Scientist: The target is an HTH marR-type domain-containing protein from an unclassified Aeromicrobium: MEPLGLLPREGAALLVLRSHGELTQARLGHHLGVDANTLVMILKKLESRGLVERRRDPVDRRRHLVGITVEGDDLRSQVDAAVEQVEARLLRRLDEDEMVTLRELLFLVDDVVGRHRRLAEDP

The starting nanobody is: DVQLVESGGGLVQAGGSLRVSCAASGRTSSNYIMGWFRQAPGKEREFVAAIYWPSGSTYYADSVKGRFTISRDSAKNTVYLQMNSLKPEDTAVYYCAATKRRIVSVRFRPEEYDYWGQGTQVTVSS

The predicted pose of the binder on its target:
Amino acid sequence: MEPLGLLPREGAALLVLRSHGELTQARLGHHLGVDANTLVMILKKLESRGLVERRRDPVDRRRHLVGITVEGDDLRSQVDAAVEQVEARLLRRLDEDEMVTLRELLFLVDDVVGRHRRLAEDP
Amino acid sequence: DVQLVESGGGLVQAGGSLRVSCAASGRTSSNYIMGWFRQAPGKEREFVAAIYWPSGSTYYADSVKGRFTISRDSAKNTVYLQMNSLKPEDTAVYYCAATKRRIVSVRFRPEEYDYWGQGTQVTVSS
């Protein structure tokens, strides 16, 4: 699998855009937790591959909206399928005790992440 | 510079099936998304289904998923909407639309479509 040729934050950008539709660059940067310069580099790569598209906001032409293209959505789905495949392989290699332990650890991680979501503005 | 012509509308009994067609002509090579919208009396035009021309990827409104199928015939530049298990609330004028935008989220927004057909009436009697 592989290489779909995306760094983690590039793939996260596609996920955020799939979930929210179109966003301004500022709001996308906020969701990703990156500064403006980093975001420009991410978008430049994604746009050059036809995975996102920018347009001027029809309501306020001084700003741009970013959206995921059909090609970007298809690629994100391929990433999701590959991750599921890797997860399935990992779970097959665990015995019953290891699976119980993993589930307990994931529960603890989910609880901590859930508290952070409630305290932070993160959809 | 793109013309869209719908056909195949009509009257059908609840539970029945109907197929509507949309033939595109003119400069169609830049239309990335073609779709169907519908408008019932007194309501706003709503998204029904769309197809992304390059890959054939399809999208459906939740209210029609599992009952309606959008498809294409690239040789004829034609899009079809097969409507099965029809209900009285499916009664509407069905419009074909096309856009050169590639953004997935715009597929359900009528204001994002550049070209529209005149519509074909679908009436589902109880």
């Amino acid at each position: 699998m592989e290489p779909l040729g995306l760094l983690p934050r590039e793939g996260a950008a596609l996920l955020v855009l799939r979930s929210h539709g179109e966003l301004t660059q500022a709001r996308l940067g906020h969701h990703l937790g990156v500064d403006a310069n980093t975001l420009v580099m991410i978008l430049k790569k994604l746009e050059s591959r036809g995975l996102v598209e920018r347009r001027r906001d029809p309501v306020d032409r001084r700003r741009h909206l970013v959206g995921i293209t059909v090609e970007g959505d298809d690629l994100r789905s391929q990433v999701d399928a590959a991750v599921e495949q890797v997860e399935a392989r990992l779970l097959r290699r665990l015995d019953e005790d290891e699976m119980v332990t993993l589930r307990e650890l994931l529960f603890l991680v989910d609880d901590v992440v859930g508290r952070h979501r409630r305290l932070a503005e993160d959809p | 510079d793109v013309q869209l012509v719908e056909s195949g509308g009509g009257l059908v009994q609840a539970g029945g099936s109907l197929r509507v067609s949309c033939a595109a002509s003119g400069r169609t090579s830049s239309n990335y998304i073609m779709g169907w919208f519908r408008q019932a009396p007194g309501k706003e035009r709503e998204f029904v289904a769309a197809i992304y021309w390059p890959s054939g990827s399809t999208y459906y409104a939740d209210s029609v998923k599992g009952r309606f199928t959008i498809s294409r015939d690239s040789a004829k530049n034609t899009v079809y909407l097969q409507m099965n298990s029809l209900k009285p609330e499916d009664t509407a004028v069905y419009y074909c639309a096309a856009t050169k935008r590639r953004i997935v989220s715009v597929r359900f927004r009528p204001e994002e479509y550049d070209y529209w057909g005149q519509g074909t009436q679908v009436t589902v009697s109880s």

How does it sit?

Colleague: Every structure here is predicted, and every binding outcome is computed from those structures rather than measured. With each chain numbered sequentially, the binder's CDR3 makes backbone hydrogen bonds from R102 and V104 to target V70 and I68. Binder R102, R109 and E112 form salt bridges with target E53, E22 and R55, respectively, while CDR2 meets the target helix carrying V70 and E71.

Scientist: What do the binder substitutions Y52P, Y59R and I103A do?

Colleague: Y52 contacts target V70 and E71, Y59 grazes V70 and D73, and I103 rests against E22, E53 and G67. Predicted binding is weaker, and no reliable pose emerges. Lost packing is plausible, but no single substitution can be blamed.

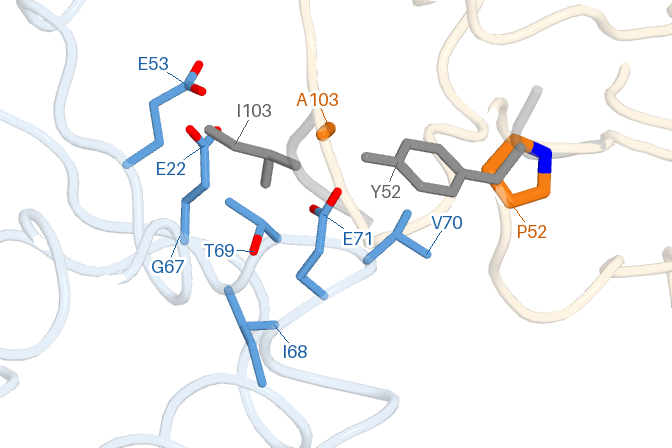
I103A and Y52P overlaid on the earlier pose, with old side chains gray, new ones orange and target residues, including E53 and E71, blue. Throughout, dashed lines are the polar contacts of just the one model drawn; only those that persist from model to model count as bonds in the text.

Scientist: And S55K with R107I?

Colleague: Binder S55 skims target V70 and D74; R107 has no steady partner. The modelled interaction gets much stronger, making this the reference on which further mutants are built. K55 lies against target E71, I107 brushes V70, and binder Y59 gains a hydrogen bond to target D73. Lysine may suit this acidic helix, though either substitution could be responsible.

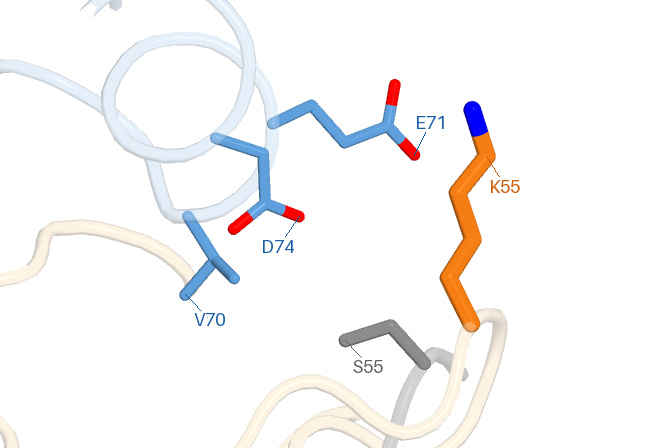
S55K beside target V70, E71 and D74.

Scientist: What about S57L, Y59W and V104P?

Colleague: S57 and Y59 hydrogen-bond to target D74 and D73; V104 nestles among R18, I68, V70 and D73. The predicted effect is strongly negative. All three still make contact but lose their hydrogen bonds, a likely cause. Proline lacks the backbone NH for pairing with target I68.

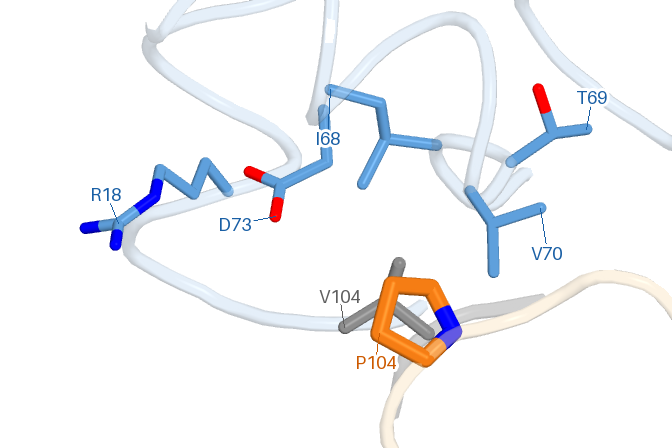
V104P beside target I68, T69 and V70.

Scientist: How about I103W, S105T and E112D?

Colleague: I103 touches target E22, E53 and G67, S105 grazes G21 and E22, and E112 pairs with R55. This mutant is predicted to bind far more weakly. W103 reaches target L65 and V66, and T105 bonds to E22, but D112 loses the salt bridge. Binder S57 and Y59 lose their hydrogen bonds too, perhaps because added bulk shifts the fit.

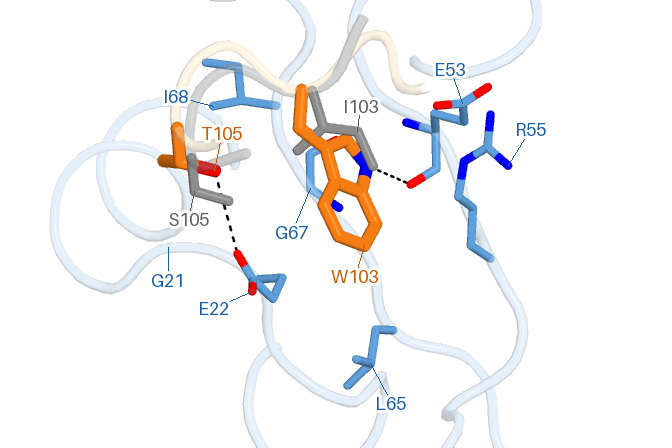
I103W and S105T near target E22, E53 and L65.

Scientist: What follows from S57N, R102A and I107L?

Colleague: S57 bonds to target D74, R102 contacts E53, T69 and V70, and I107 brushes V70. The modelled interaction gets much weaker. N57 touches target V70 instead, A102 keeps only its backbone bond, and L107 has no lasting contact. The lost polar pairings probably matter.

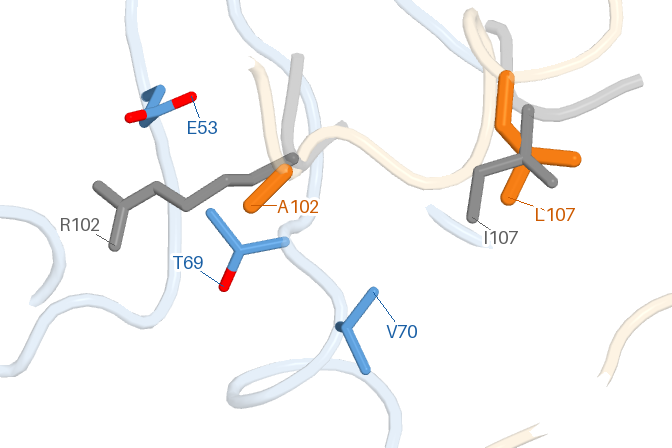
R102A and I107L with target E53, T69 and V70.

Scientist: And I103P with I107R?

Colleague: I103 lies against target E22, E53 and G67, with I107 just reaching V70. The pair is predicted to be very damaging. Proline might distort CDR3, but there is no dependable pose to show it.

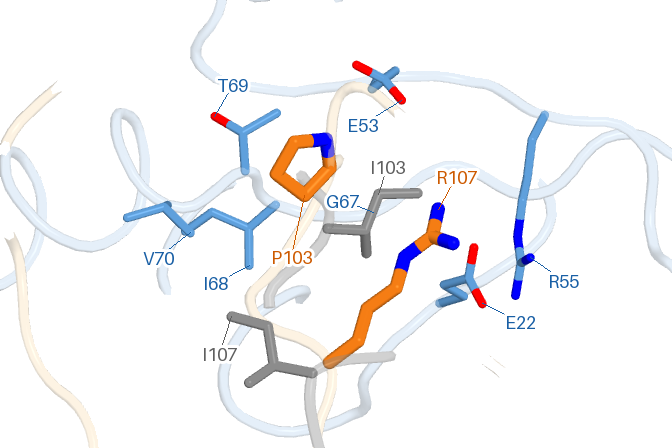
I103P and I107R overlaid on the earlier pose, near target E53, G67 and V70.

Scientist: What do V106E and E112W do?

Colleague: V106 skims target E22 and R55, and E112 pairs with R55. Predicted binding is weaker. E106 takes over that salt bridge while W112 leans on R55. However, E106 sits near the like-charged target E22, which may explain why binder R109 loses its bridge there.

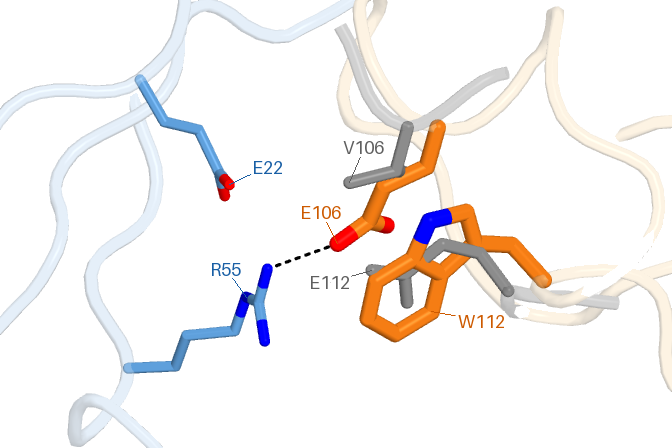
V106E and E112W beside target E22 and R55.

Scientist: What about Y52T, I103F and V104H?

Colleague: Y52 covers target V70 and E71, while I103 and V104 lie along G67 and I68. The predicted effect is sharply negative, with no trustworthy pose. The larger CDR3 side chains may not fit, and losing the tyrosine may contribute.

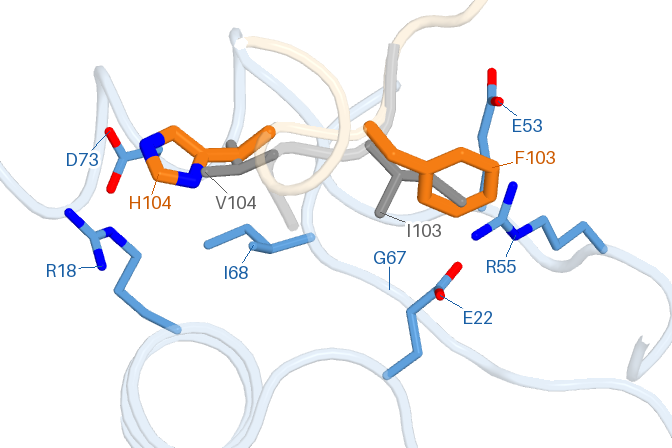
I103F and V104H near target G67, I68 and D73.

Scientist: And Y32K, R101S and F108Y?

Colleague: Y32 and F108 lack steady contacts; R101 sits near the positive target R55. This mutant is predicted to bind more tightly and becomes the reference. K32 and S101 have no regular partners, Y108 grazes target R18, and binder S105 gains a hydrogen bond to target E22. Relief of charge repulsion is plausible, though R101S is not isolated.

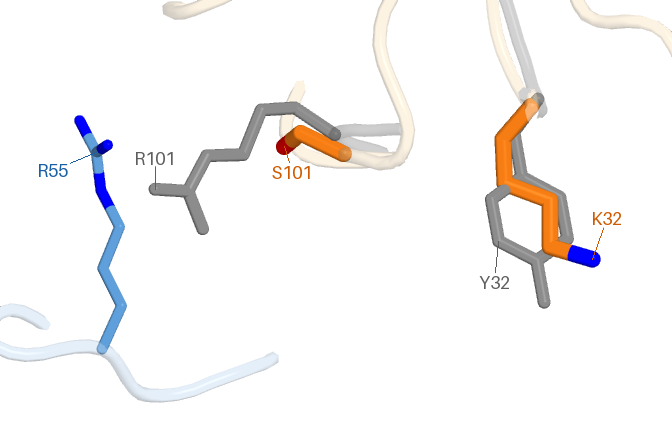
R101S and Y32K with target R55.

Scientist: How do R102S and S105K fare?

Colleague: R102 bridges to target E53, and S105 bonds to E22. Predicted binding is much weaker. S102 retains backbone bonding without the salt bridge, and K105 merely rests against target E22. Losing both side-chain pairings is a likely cause.

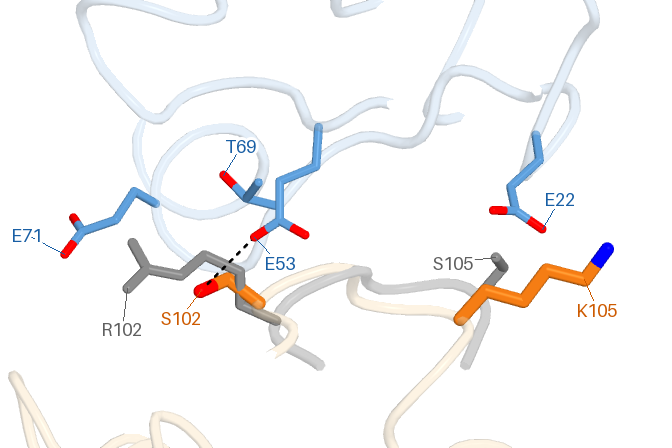
R102S and S105K near target E22, E53 and T69.

Scientist: What about Y52F, V104S and S105L?

Colleague: Y52 and S105 hydrogen-bond to target E71 and E22, and V104 sits among R18, I68, V70 and D73. The trio is predicted to be highly damaging, with no reliable pose. Removing two bonding hydroxyls and a nonpolar side chain could account for it.

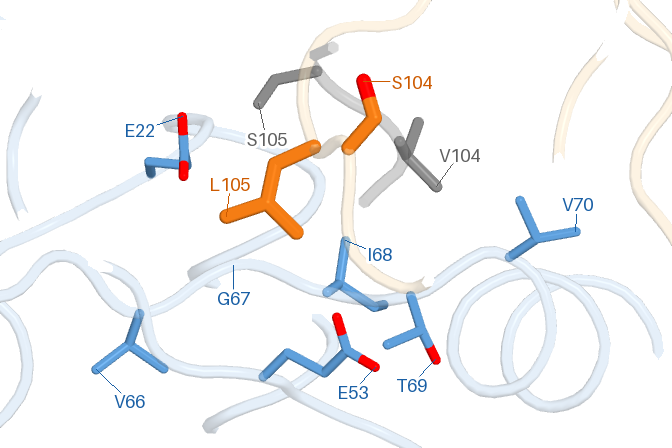
V104S and S105L overlaid on the earlier pose, near target E22, I68 and V70.

Scientist: And R102D with S105R?

Colleague: R102 pairs with target E53, and S105 with target E22. The modelled interaction gets weaker. D102 puts negative charge beside target E53, and R105 lies against G21 and E22. Binder R109 loses its salt bridge, while binder K55 gains one to target E71. Repulsion may contribute, yet the drop is smaller than with R102S and S105K, so charge at binder position 102 cannot explain everything.

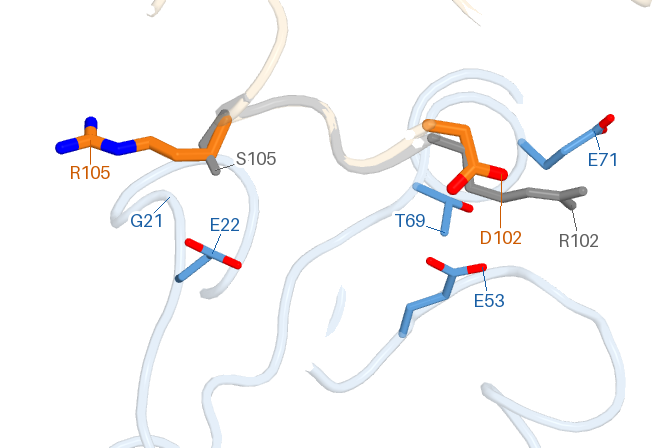
R102D and S105R near target G21, E22 and E53.

Scientist: Then R102M with V104K?

Colleague: R102 pairs with target E53, and V104 touches R18, I68, V70 and D73. The predicted effect is strongly negative. K104 gains a bridge to target D73, possibly displacing binder Y59, while M102 loses the bridge to target E53.

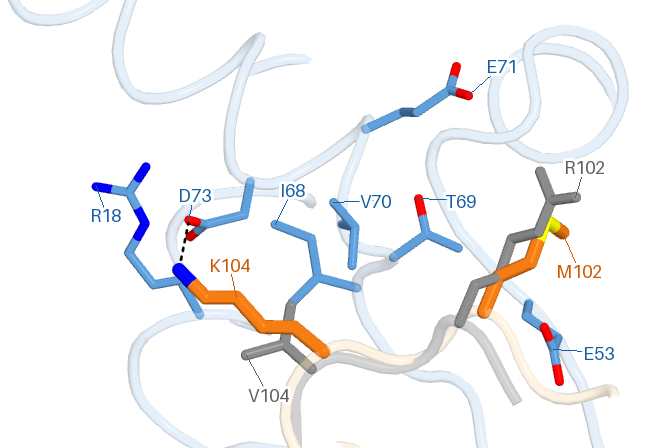
V104K and R102M near target E53, I68 and D73.

Scientist: And I103W with E112Q?

Colleague: I103 contacts target E22, E53, R55 and G67; E112 pairs with R55. Predicted binding is far weaker. W103 reaches target L65, but Q112 loses contact and binder Y59 loses its hydrogen bond. Both I103W mutants also remove E112, so bulk and the lost bridge remain inseparable explanations.

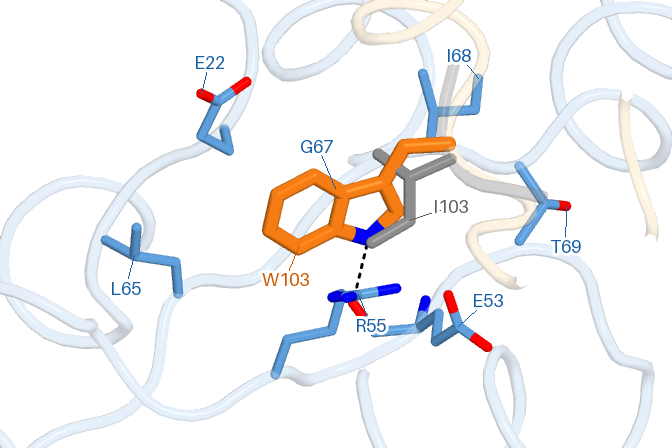
I103W beside target E22, R55 and L65.

Scientist: What do Y52R, R102L and S105H do?

Colleague: The old side chains bond to target E71, E53 and E22, respectively. The modelled interaction gets much weaker. R52 bridges to target E71 and H105 bonds to the R18 backbone, but L102 cannot pair with E53, and binder S57 and Y59 lose their hydrogen bonds. The losses seem to outweigh the gains.

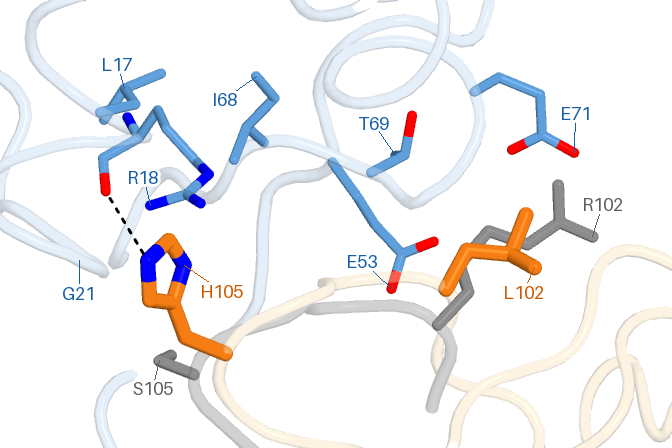
R102L and S105H near target R18, G21 and E53.

Scientist: And S105T with I107R?

Colleague: S105 bonds to target E22, and I107 brushes V70. This mutant is predicted to bind far more weakly. T105 only grazes target E22, R107 finds no steady partner, and binder S57 and Y59 lose their hydrogen bonds. Arginine may be unfavorable at binder position 107, though it never changes alone.

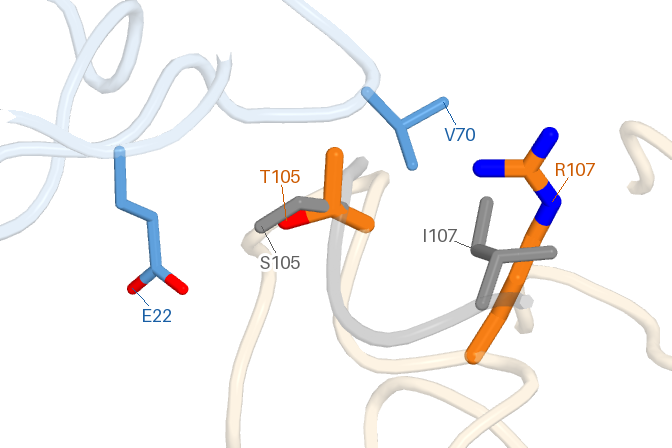
S105T and I107R with target E22 and V70.

Scientist: Which design is best overall?

Colleague: The one carrying Y32K, S55K, R101S, R107I and F108Y, with a confident modelled interface and much stronger predicted binding than the start: DVQLVESGGGLVQAGGSLRVSCAASGRTSSNKIMGWFRQAPGKEREFVAAIYWPKGSTYYADSVKGRFTISRDSAKNTVYLQMNSLKPEDTAVYYCAATKSRIVSVIYRPEEYDYWGQGTQVTVSS

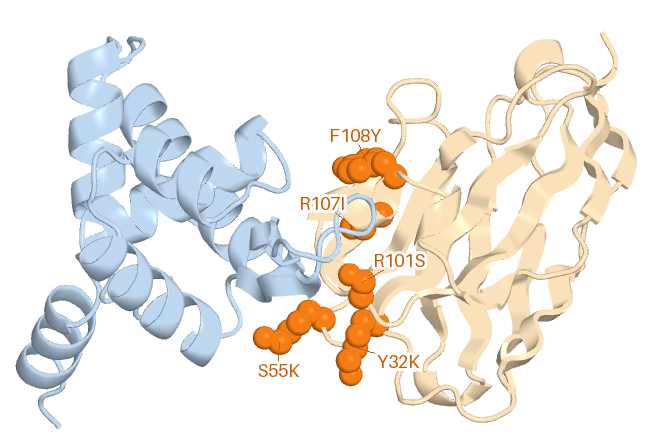
The final complex, with the target pale blue, the binder pale orange and side chains that differ from the start as orange spheres.

Scientist: What does this target want from a binder?

Colleague: The predictions favor a CDR3 that pairs its backbone with target I68 and V70, using R102 to reach target E53 and medium-sized, branched nonpolar residues at 103 and 104. Around that core, binder S105 and R109 engage target E22, and binder E112 balances target R55. In CDR2, they favor hydroxyls on Y52, S57 and Y59 facing the acidic helix, with K55 alongside. Although the substitutions always come in groups, the predictions argue against proline or bulky side chains at binder 103 and 104, arginine at 101 or 107, and trading established hydrogen bonds for extra packing.